# Tuning a minibinder against a DUF222 protein

The target was a DUF222 domain-containing protein from Nocardiaceae.

Target sequence: MTVYSTDLTGLLATIKDTLGHRVAPALTDGTARQELAAVLEQLDNLTQRIAWDQAALAQTCERTEALATRLGLAPAGDVHAGVDALRARRRDVSDVLRAAYRDGAPRAGLVESVLEFSETDVAEQISVGLRAGLPI

Starting binder: SKFEKLKEEAKERLEEIKEFLEKSGLEKDPRISLQYDYLKGATKYPSNEEEAQDVLNELEEFFSLAKHLS

Here is the predicted structure of the unmutated complex.
């Protein structure tokens, strides 16, 4: 089970808010203000790219819950409760998988389900990073 | 610190996994090599103790899966 990245939209909104409301008013140098305005425009462009990450997050939440169900975990109350909830859910799944591997040879059907999940999950996480243009 | 200890443990685990994949030939399977490359990247950048523990747990999970496949 891979580590899921932090919610980029939330991080960018926090950064834009701090720069726009706390840093920009404190700058007196005209060149520095112009450079900061350019940075804010770049953050807006990144925010638009992250809309695709929102759809990817929703799909990742659904696939994670499907695997949790296959493993017999109780259903999550809210599958789409954000990145922190997704990370916590993935830890639950990972704990079950690690216990299954330690207790004996897991069934071939379980192993194939995990391989399919992991292949899709890694490919999507790599693809989201490339489409978002991060990290530079 | 616990954070630094976990990061070092993850690096050591990653090297053990690399050696195992090479010995077993699993590094030639694109599904395995893709996941290994992702975990190699994830091992470099945990920001806190919780993330470092998550990375280490994922390395252990992956290693167990790879052993089962070999």
């Amino acid at each position: 089970m891979t580590v899921y990245s932090t919610d980029l939209t939330g991080l960018l909104a926090t950064i834009k808010d701090t720069l726009g409301h706390r840093v920009a008013p404190a700058l007196t140098d005209g060149t520095a203000r112009q450079e900061l305005a350019a940075v804010l425009e770049q953050l807006d462009n990144l925010t638009q790219r992250i809309a695709w990450d929102q759809a990817a997050l929703a799909q990742t939440c659904e696939r994670t819950e499907a695997l949790a169900t296959r493993l017999g975990l109780a259903p999550a109350g809210d599958v789409h409760a954000g990145v922190d909830a997704l990370r916590a859910r993935r830890r639950d799944v990972s704990d079950v998988l690690r216990a299954a591997y330690r207790d004996g040879a897991p069934r071939a059907g379980l192993v194939e389900s995990v391989l399919e999940f992991s292949e899709t999950d890694v490919a999507e996480q790599i693809s989201v990073g490339l489409r978002a243009g991060l990290p530079i | 610190s616990k954070f630094e200890k976990l990061k070092e443990e993850a690096k050591e685990r990653l090297e053990e996994i690399k050696e195992f994949l090479e010995k077993s030939g699993l590094e030639k399977d694109p599904r395995i090599s893709l996941q290994y490359d992702y975990l190699k990247g994830a091992t470099k950048y945990p920001s806190n103790e919780e993330e470092a523990q998550d990375v280490l747990n994922e390395l252990e999970e992956f290693f167990s899966l790879a052993k089962h496949l070999s």

All structures and binding changes here came from a computational model judging predicted interfaces, and none was measured.

## Contacts on the binder's second and third helices

Step 1 combined R31->L and H68->L. On binder helix 2, R31 had rested against target E119, while H68 on helix 3 had touched the target loop at A105 and P106. The pair was predicted to weaken binding and was dropped. The model could not place the variant reliably, so neither leucine's contacts could be read.

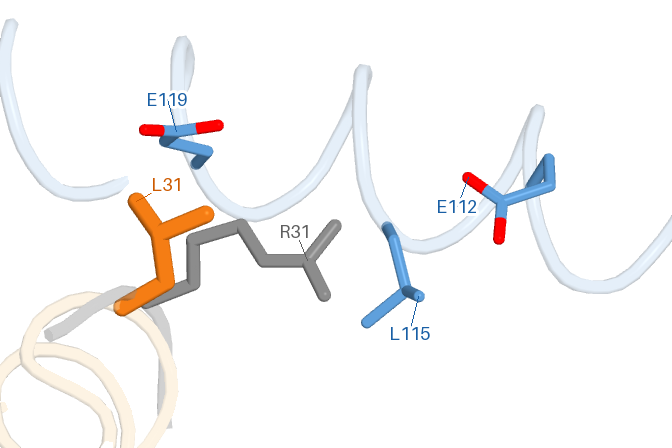
R31->L beside target E112, L115 and E119, with the old side chain gray, the new one orange and target residues blue. Throughout, dashed lines are the polar contacts of just the one model drawn; the description keeps to bonds found in a majority of the models.

Step 2 made L34->F and E61->V. L34 had touched target V122 and I126. E61 had hydrogen-bonded to target S94 and the M1 backbone, and lain against M1, L97 and R98. Predicted affinity stayed about level, and the starting binder remained the working design. With the pose uncertain, contacts could not explain the tie.

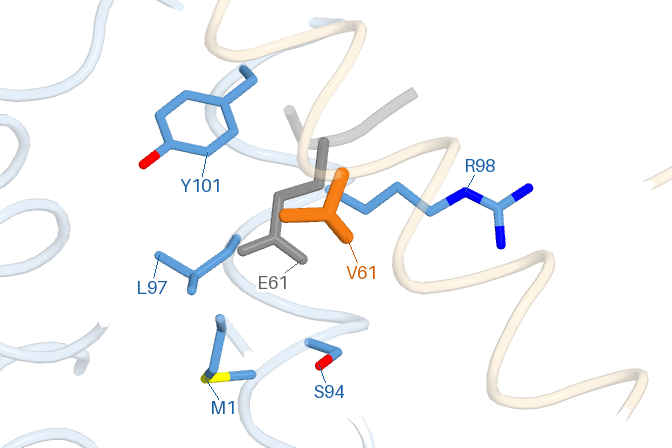
E61->V with target M1, S94, L97, R98 and Y101.

Step 3 tried R31->L alone, replacing the arginine beside target E119. It came out behind in the prediction. No dependable pose emerged, but this swap was evidently costly by itself, perhaps because it removed a positive charge next to an acidic target residue.

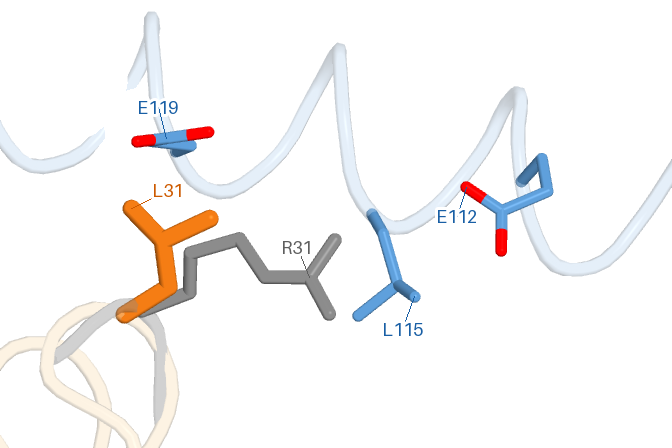
R31->L near target E112, L115 and E119.

Step 4 paired E58->M with L69->W. E58 had touched target T2 and V3 and hydrogen-bonded to the V3 backbone, while L69 had met target V111 and L115. Predicted affinity fell. The placement was unreliable, leaving a lost hydrogen bond and an oversized tryptophan as possible causes.

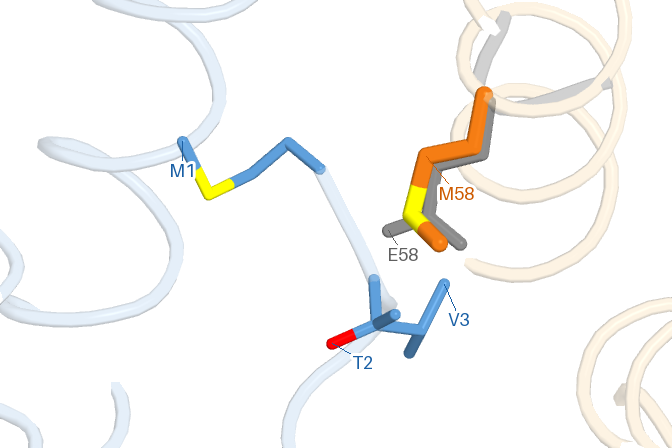
E58->M beside target M1, T2 and V3.

Step 5 introduced N57->W, at a residue touching target R98, and H68->V, at the contact with target A105 and P106. The prediction was essentially unchanged, and neither swap was kept. The binder shifted, bringing W57 to target R91 and V68 to target Y101 and P106. Binder R31 left target E119, and binder L65 and L69 left target L115, so gains and losses may have cancelled.

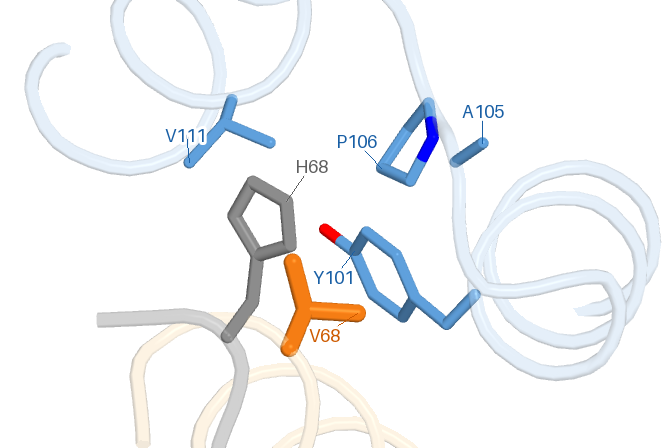
H68->V with target Y101, A105, P106 and V111.

## Helix 2 and the target surface from E112 to Q125

Step 6 was Q35->R, where the glutamine had only grazed target S118 and V122. The swap was predicted to strengthen binding and entered the working design. R35 lay against S118 and hydrogen-bonded to it, suggesting that the longer side chain spanned a gap. That apparently outweighed the contacts lost between binder L65 and target V111 and L115, and between binder L69 and L115.

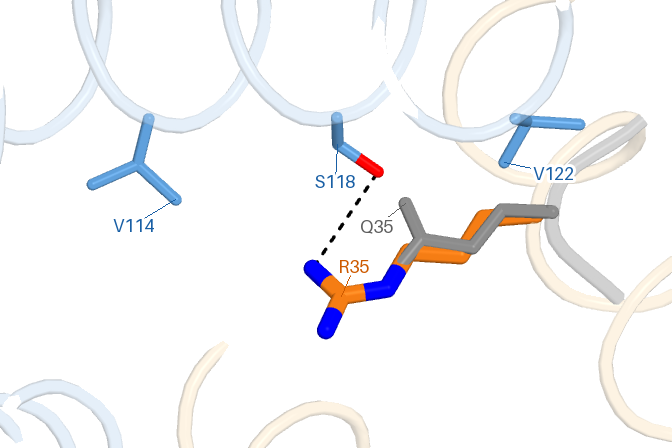
Q35->R with target V114, S118 and V122.

Step 7 combined R31->E and E61->Q. In the working design, R31 formed a salt bridge with target E112 and touched L115 and E119. E61 hydrogen-bonded to target S94 and lay along L97 and R98. Predicted affinity fell sharply, and no trustworthy pose was found. A glutamate facing acidic target residues could have been repelled, though the charge lost at binder position 61 may also have mattered.

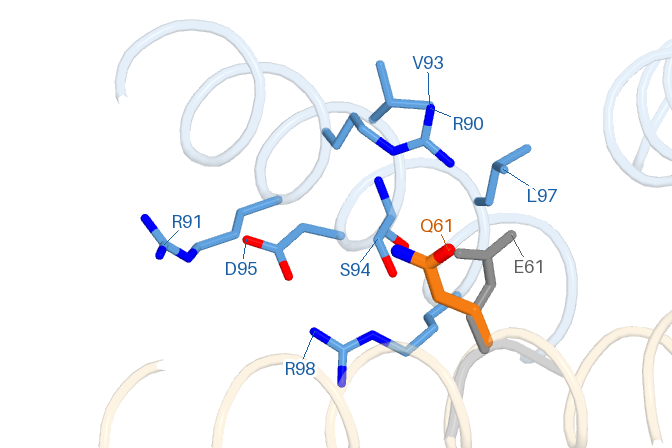
E61->Q near target R91, S94, L97 and R98.

Step 8 made L34->N and Y38->L. Both old residues had touched target V122, and Y38 had also reached Q125. Predicted binding hardly moved, so the working design stood. L38 kept the tyrosine's partners, while N34 only brushed V122. Neither original side chain seemed essential.

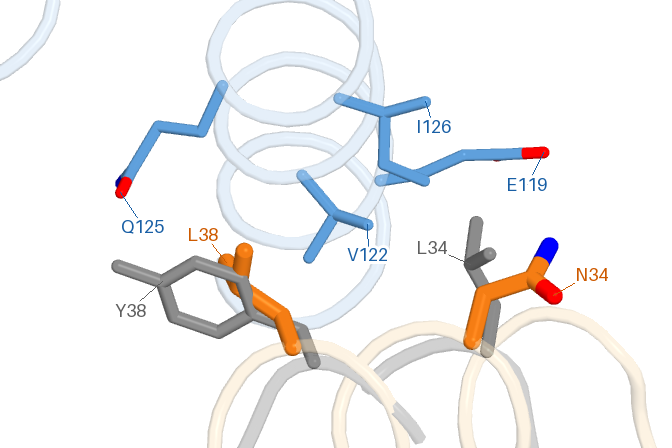
Y38->L and L34->N with target E119, V122, Q125 and I126.

Step 9 tried R31->S and E61->K, changing the partners of target E112 and S94. The variant came out far behind in the prediction and could not be positioned with confidence. Serine was probably too short to stand in for arginine, and lysine would have brought positive charge close to target R98.

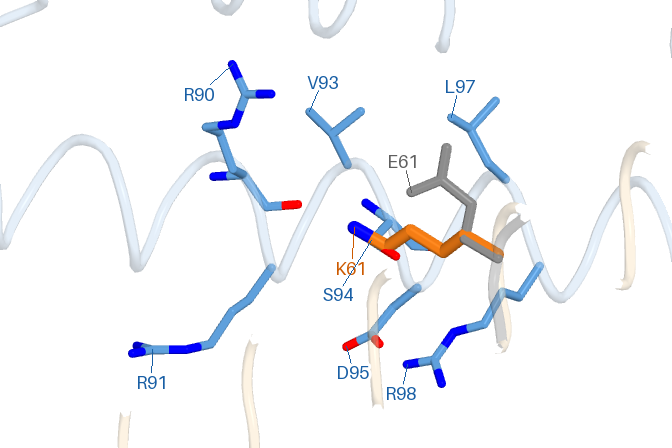
E61->K near target R91, S94, L97 and R98.

Step 10 joined R31->P, at the salt bridge to target E112, with E60->R, at a residue in slight contact with target R98. A large weakening of binding was predicted, with no reliable pose. Proline removed the charge and may have distorted helix 2, while the new arginine may have repelled R98.

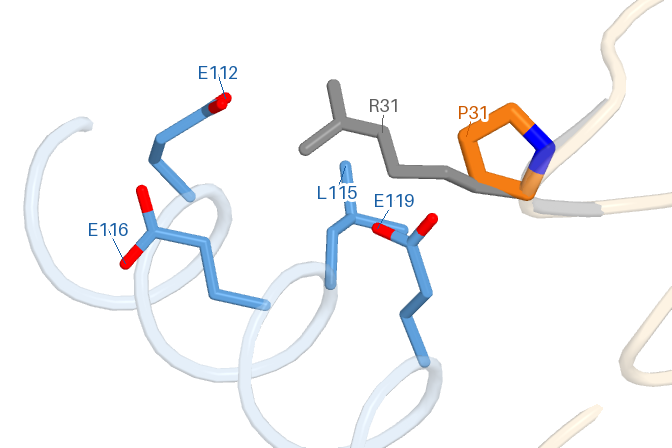
R31->P near target E112, L115, E116 and E119.

Step 11 made R31->Q and R35->F, replacing the arginines that bonded to target E112 and S118. Predicted affinity dropped steeply. The binder's placement was doubtful, but glutamine could not have formed the salt bridge, nor phenylalanine the hydrogen bond. The pair had also taken positive charge away from an acidic part of the target.

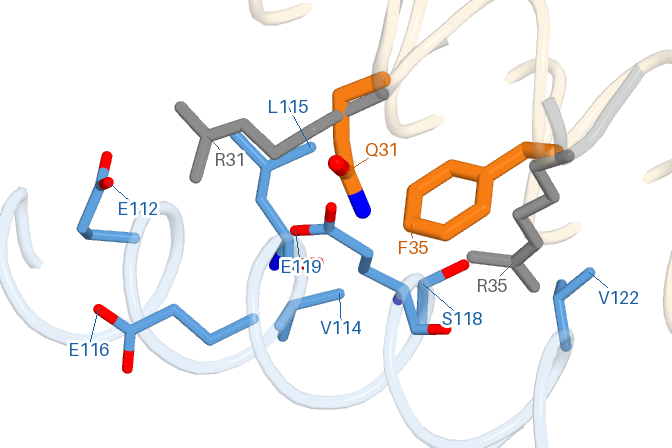
R31->Q and R35->F near target E112, L115, S118, E119 and V122.

## Helix 3 and the target surface from R91 to Y101

Step 12 paired A42->N with S64->G. A42 had had no consistent target partner, and S64 had touched target Y101. The variant came out ahead in the prediction and became the working design. N42 still lacked a steady contact, and G64 only skimmed Y101. Binder E50, N57 and H68 gained contacts with target R91, R98 and G104, respectively, while binder E51 lost a salt bridge to target R87. Removing the serine side chain may have let helix 3 settle differently, but neither swap was tested alone.

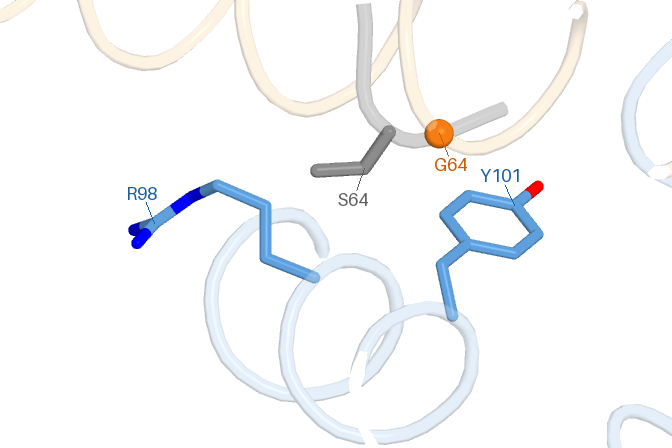
S64->G beside target R98 and Y101.

Step 13 was D54->E, lengthening a residue that formed a salt bridge with target R91. Predicted affinity fell. The bridge survived, although binder E50 no longer lay against R91. The shorter aspartate may have held that arginine in a better position.

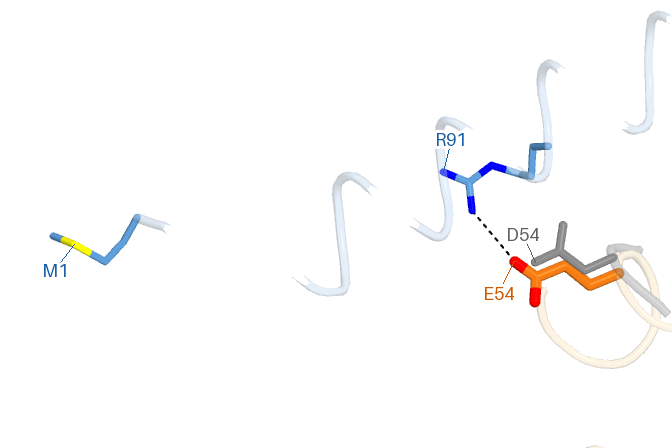
D54->E with target M1 and R91.

Step 14 combined N42->F, at a position with no steady partner, and E61->Y, at the contact with target S94, L97 and R98. The swaps were predicted to weaken binding greatly. The pose was unresolved, but a bulky, neutral ring was plausibly a poor substitute for a glutamate beside R98.

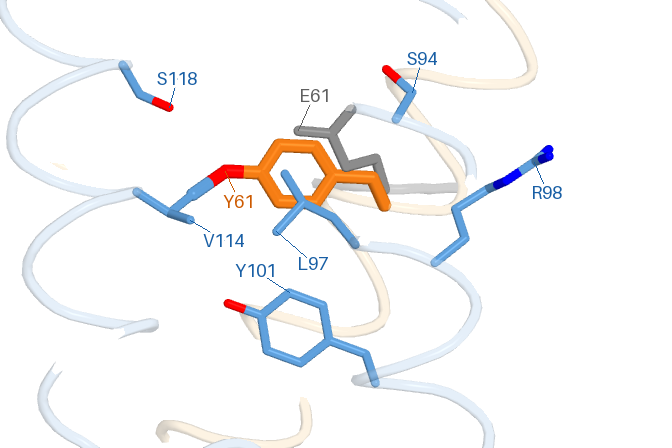
E61->Y with target S94, L97, R98 and Y101.

Step 15 made P46->A in the binder loop before helix 3, where proline had had no lasting target contact. The prediction showed no real change, and proline was retained. Alanine found no partner either. Binder E50 again lost its contact with target R91, suggesting that this loss alone did not explain step 13.

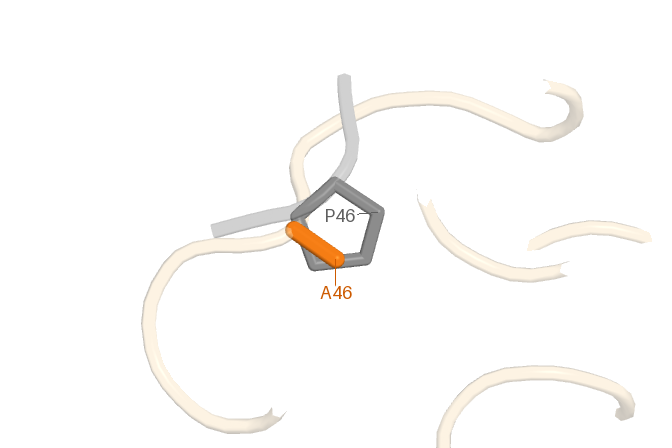
P46->A, with no target residue close enough to be drawn.

## Target S127 and R131, and the patch around Y101

Step 16 introduced Y38->E and L65->M. Y38 had touched target V122, Q125 and I126, and L65 had touched target Y101, V111 and V114. Predicted affinity rose, and both swaps were carried forward. E38 hydrogen-bonded to target S127, and M65 met Y101, V114 and L115, while binder R35 lost its hydrogen bond to target S118. The new polar contact, methionine's flexible fit against a hydrophobic patch, or both could have accounted for the gain.

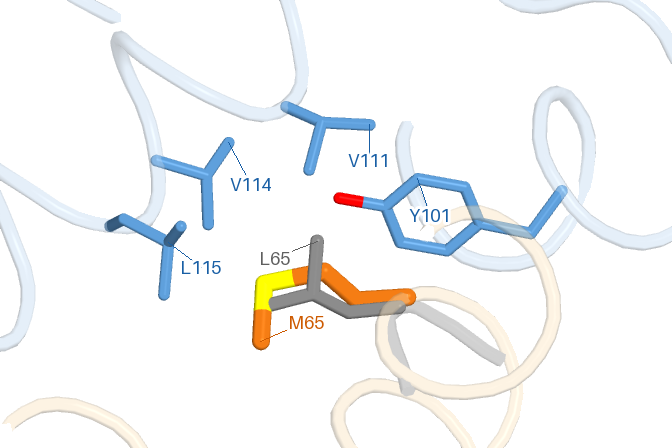
L65->M with target Y101, V111, V114 and L115.

Step 17 tried N42->Y and L69->V. By then N42 hydrogen-bonded to target R131, and L69 touched target V111 and L115. The variant came out behind in the prediction. Y42 merely grazed target D121, and the shorter V69 kept only V111. Binder M65 left target V114, and binder H68 lost target G104 and its hydrogen bond to the Y101 backbone. New contacts from binder L34 to target E119 and V122 apparently did not compensate.

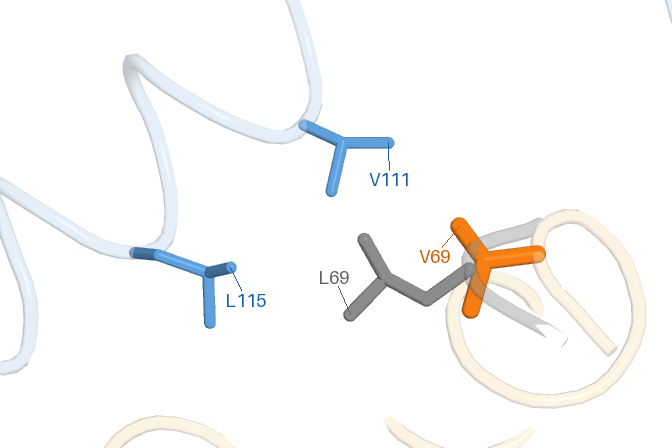
L69->V beside target V111 and L115.

Step 18 made N42->Q and E61->S, at the residues hydrogen-bonded to target R131 and S94. Predicted affinity fell by a wide margin. Q42 had no stable partner, and S61 only brushed target S94, L97, R98 and Y101. Binder H68 also lost hold of target Y101 and G104, suggesting that the disturbance spread along helix 3.

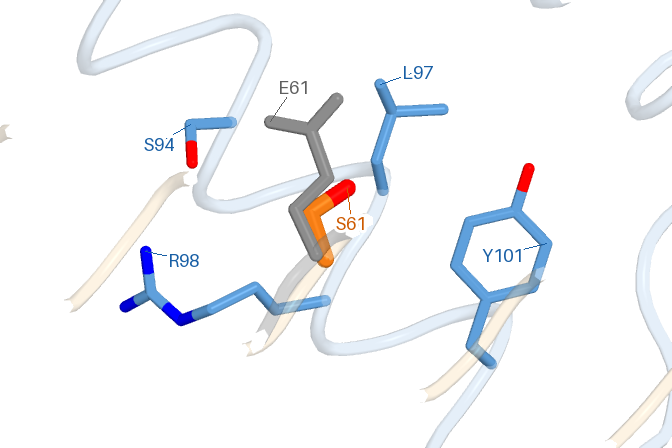
E61->S with target S94, L97, R98 and Y101.

Step 19 paired N42->S with E61->Q, again changing the partners of target R131 and S94. Binding was predicted to be much weaker. S42 made no steady contact, and Q61 lay against target L97, R98 and Y101 without bonding to S94. Keeping roughly the glutamate's shape did not rescue the pair, although the cost could not be divided between the two swaps.

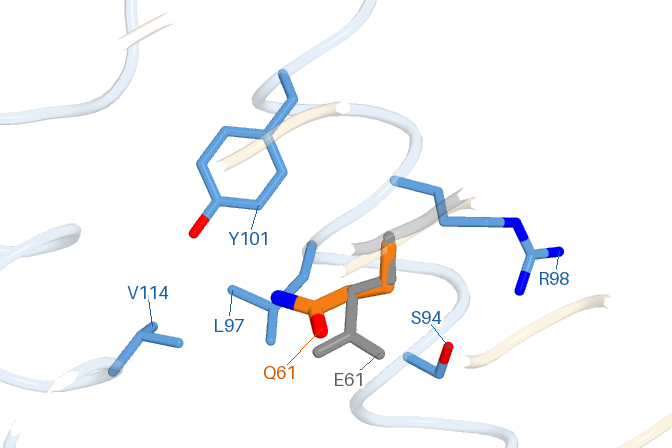
E61->Q with target S94, L97, R98, Y101 and V114.

## The resulting interface

The best design was the one from step 16, carrying Q35->R, Y38->E, A42->N, S64->G and L65->M. It came out far ahead of the start in the prediction, with a confidently modelled interface.

Final binder: SKFEKLKEEAKERLEEIKEFLEKSGLEKDPRISLRYDELKGNTKYPSNEEEAQDVLNELEEFFGMAKHLS

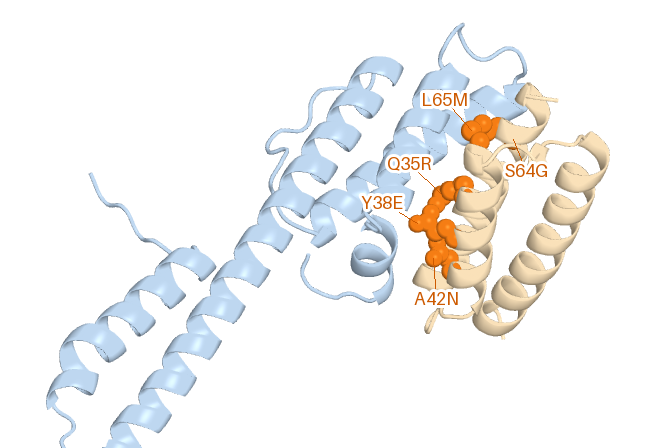
The final complex, with the target pale blue, the binder pale orange and side chains that differ from the start as orange spheres.

On binder helix 2, the predictions favored arginine at 31, beside target L115 and E119, and at 35, which ended up against target V122. Hydrogen-bonding side chains completed that helix, with E38 meeting target S127 and N42 meeting target R131.

On helix 3, they favored acidic residues facing the target's arginines: E50 and D54 at target R91, and E61 between target S94 and R98, with binder N57 also touching R98. Farther along, a minimal G64 and hydrophobic M65 and L69 suited the target patch of Y101, V111, V114 and L115, while binder H68 held the target's Y101 backbone and adjoining loop. The support for positions 38, 42, 64 and 65 came from paired swaps.

The predictions argued against replacing binder R31 or lengthening D54. With less certainty, since these changes came in pairs, they also disfavored enlarging or shrinking L69, replacing N42 and giving up E61, whose replacement accompanied a large predicted loss every time except in the early tie with valine.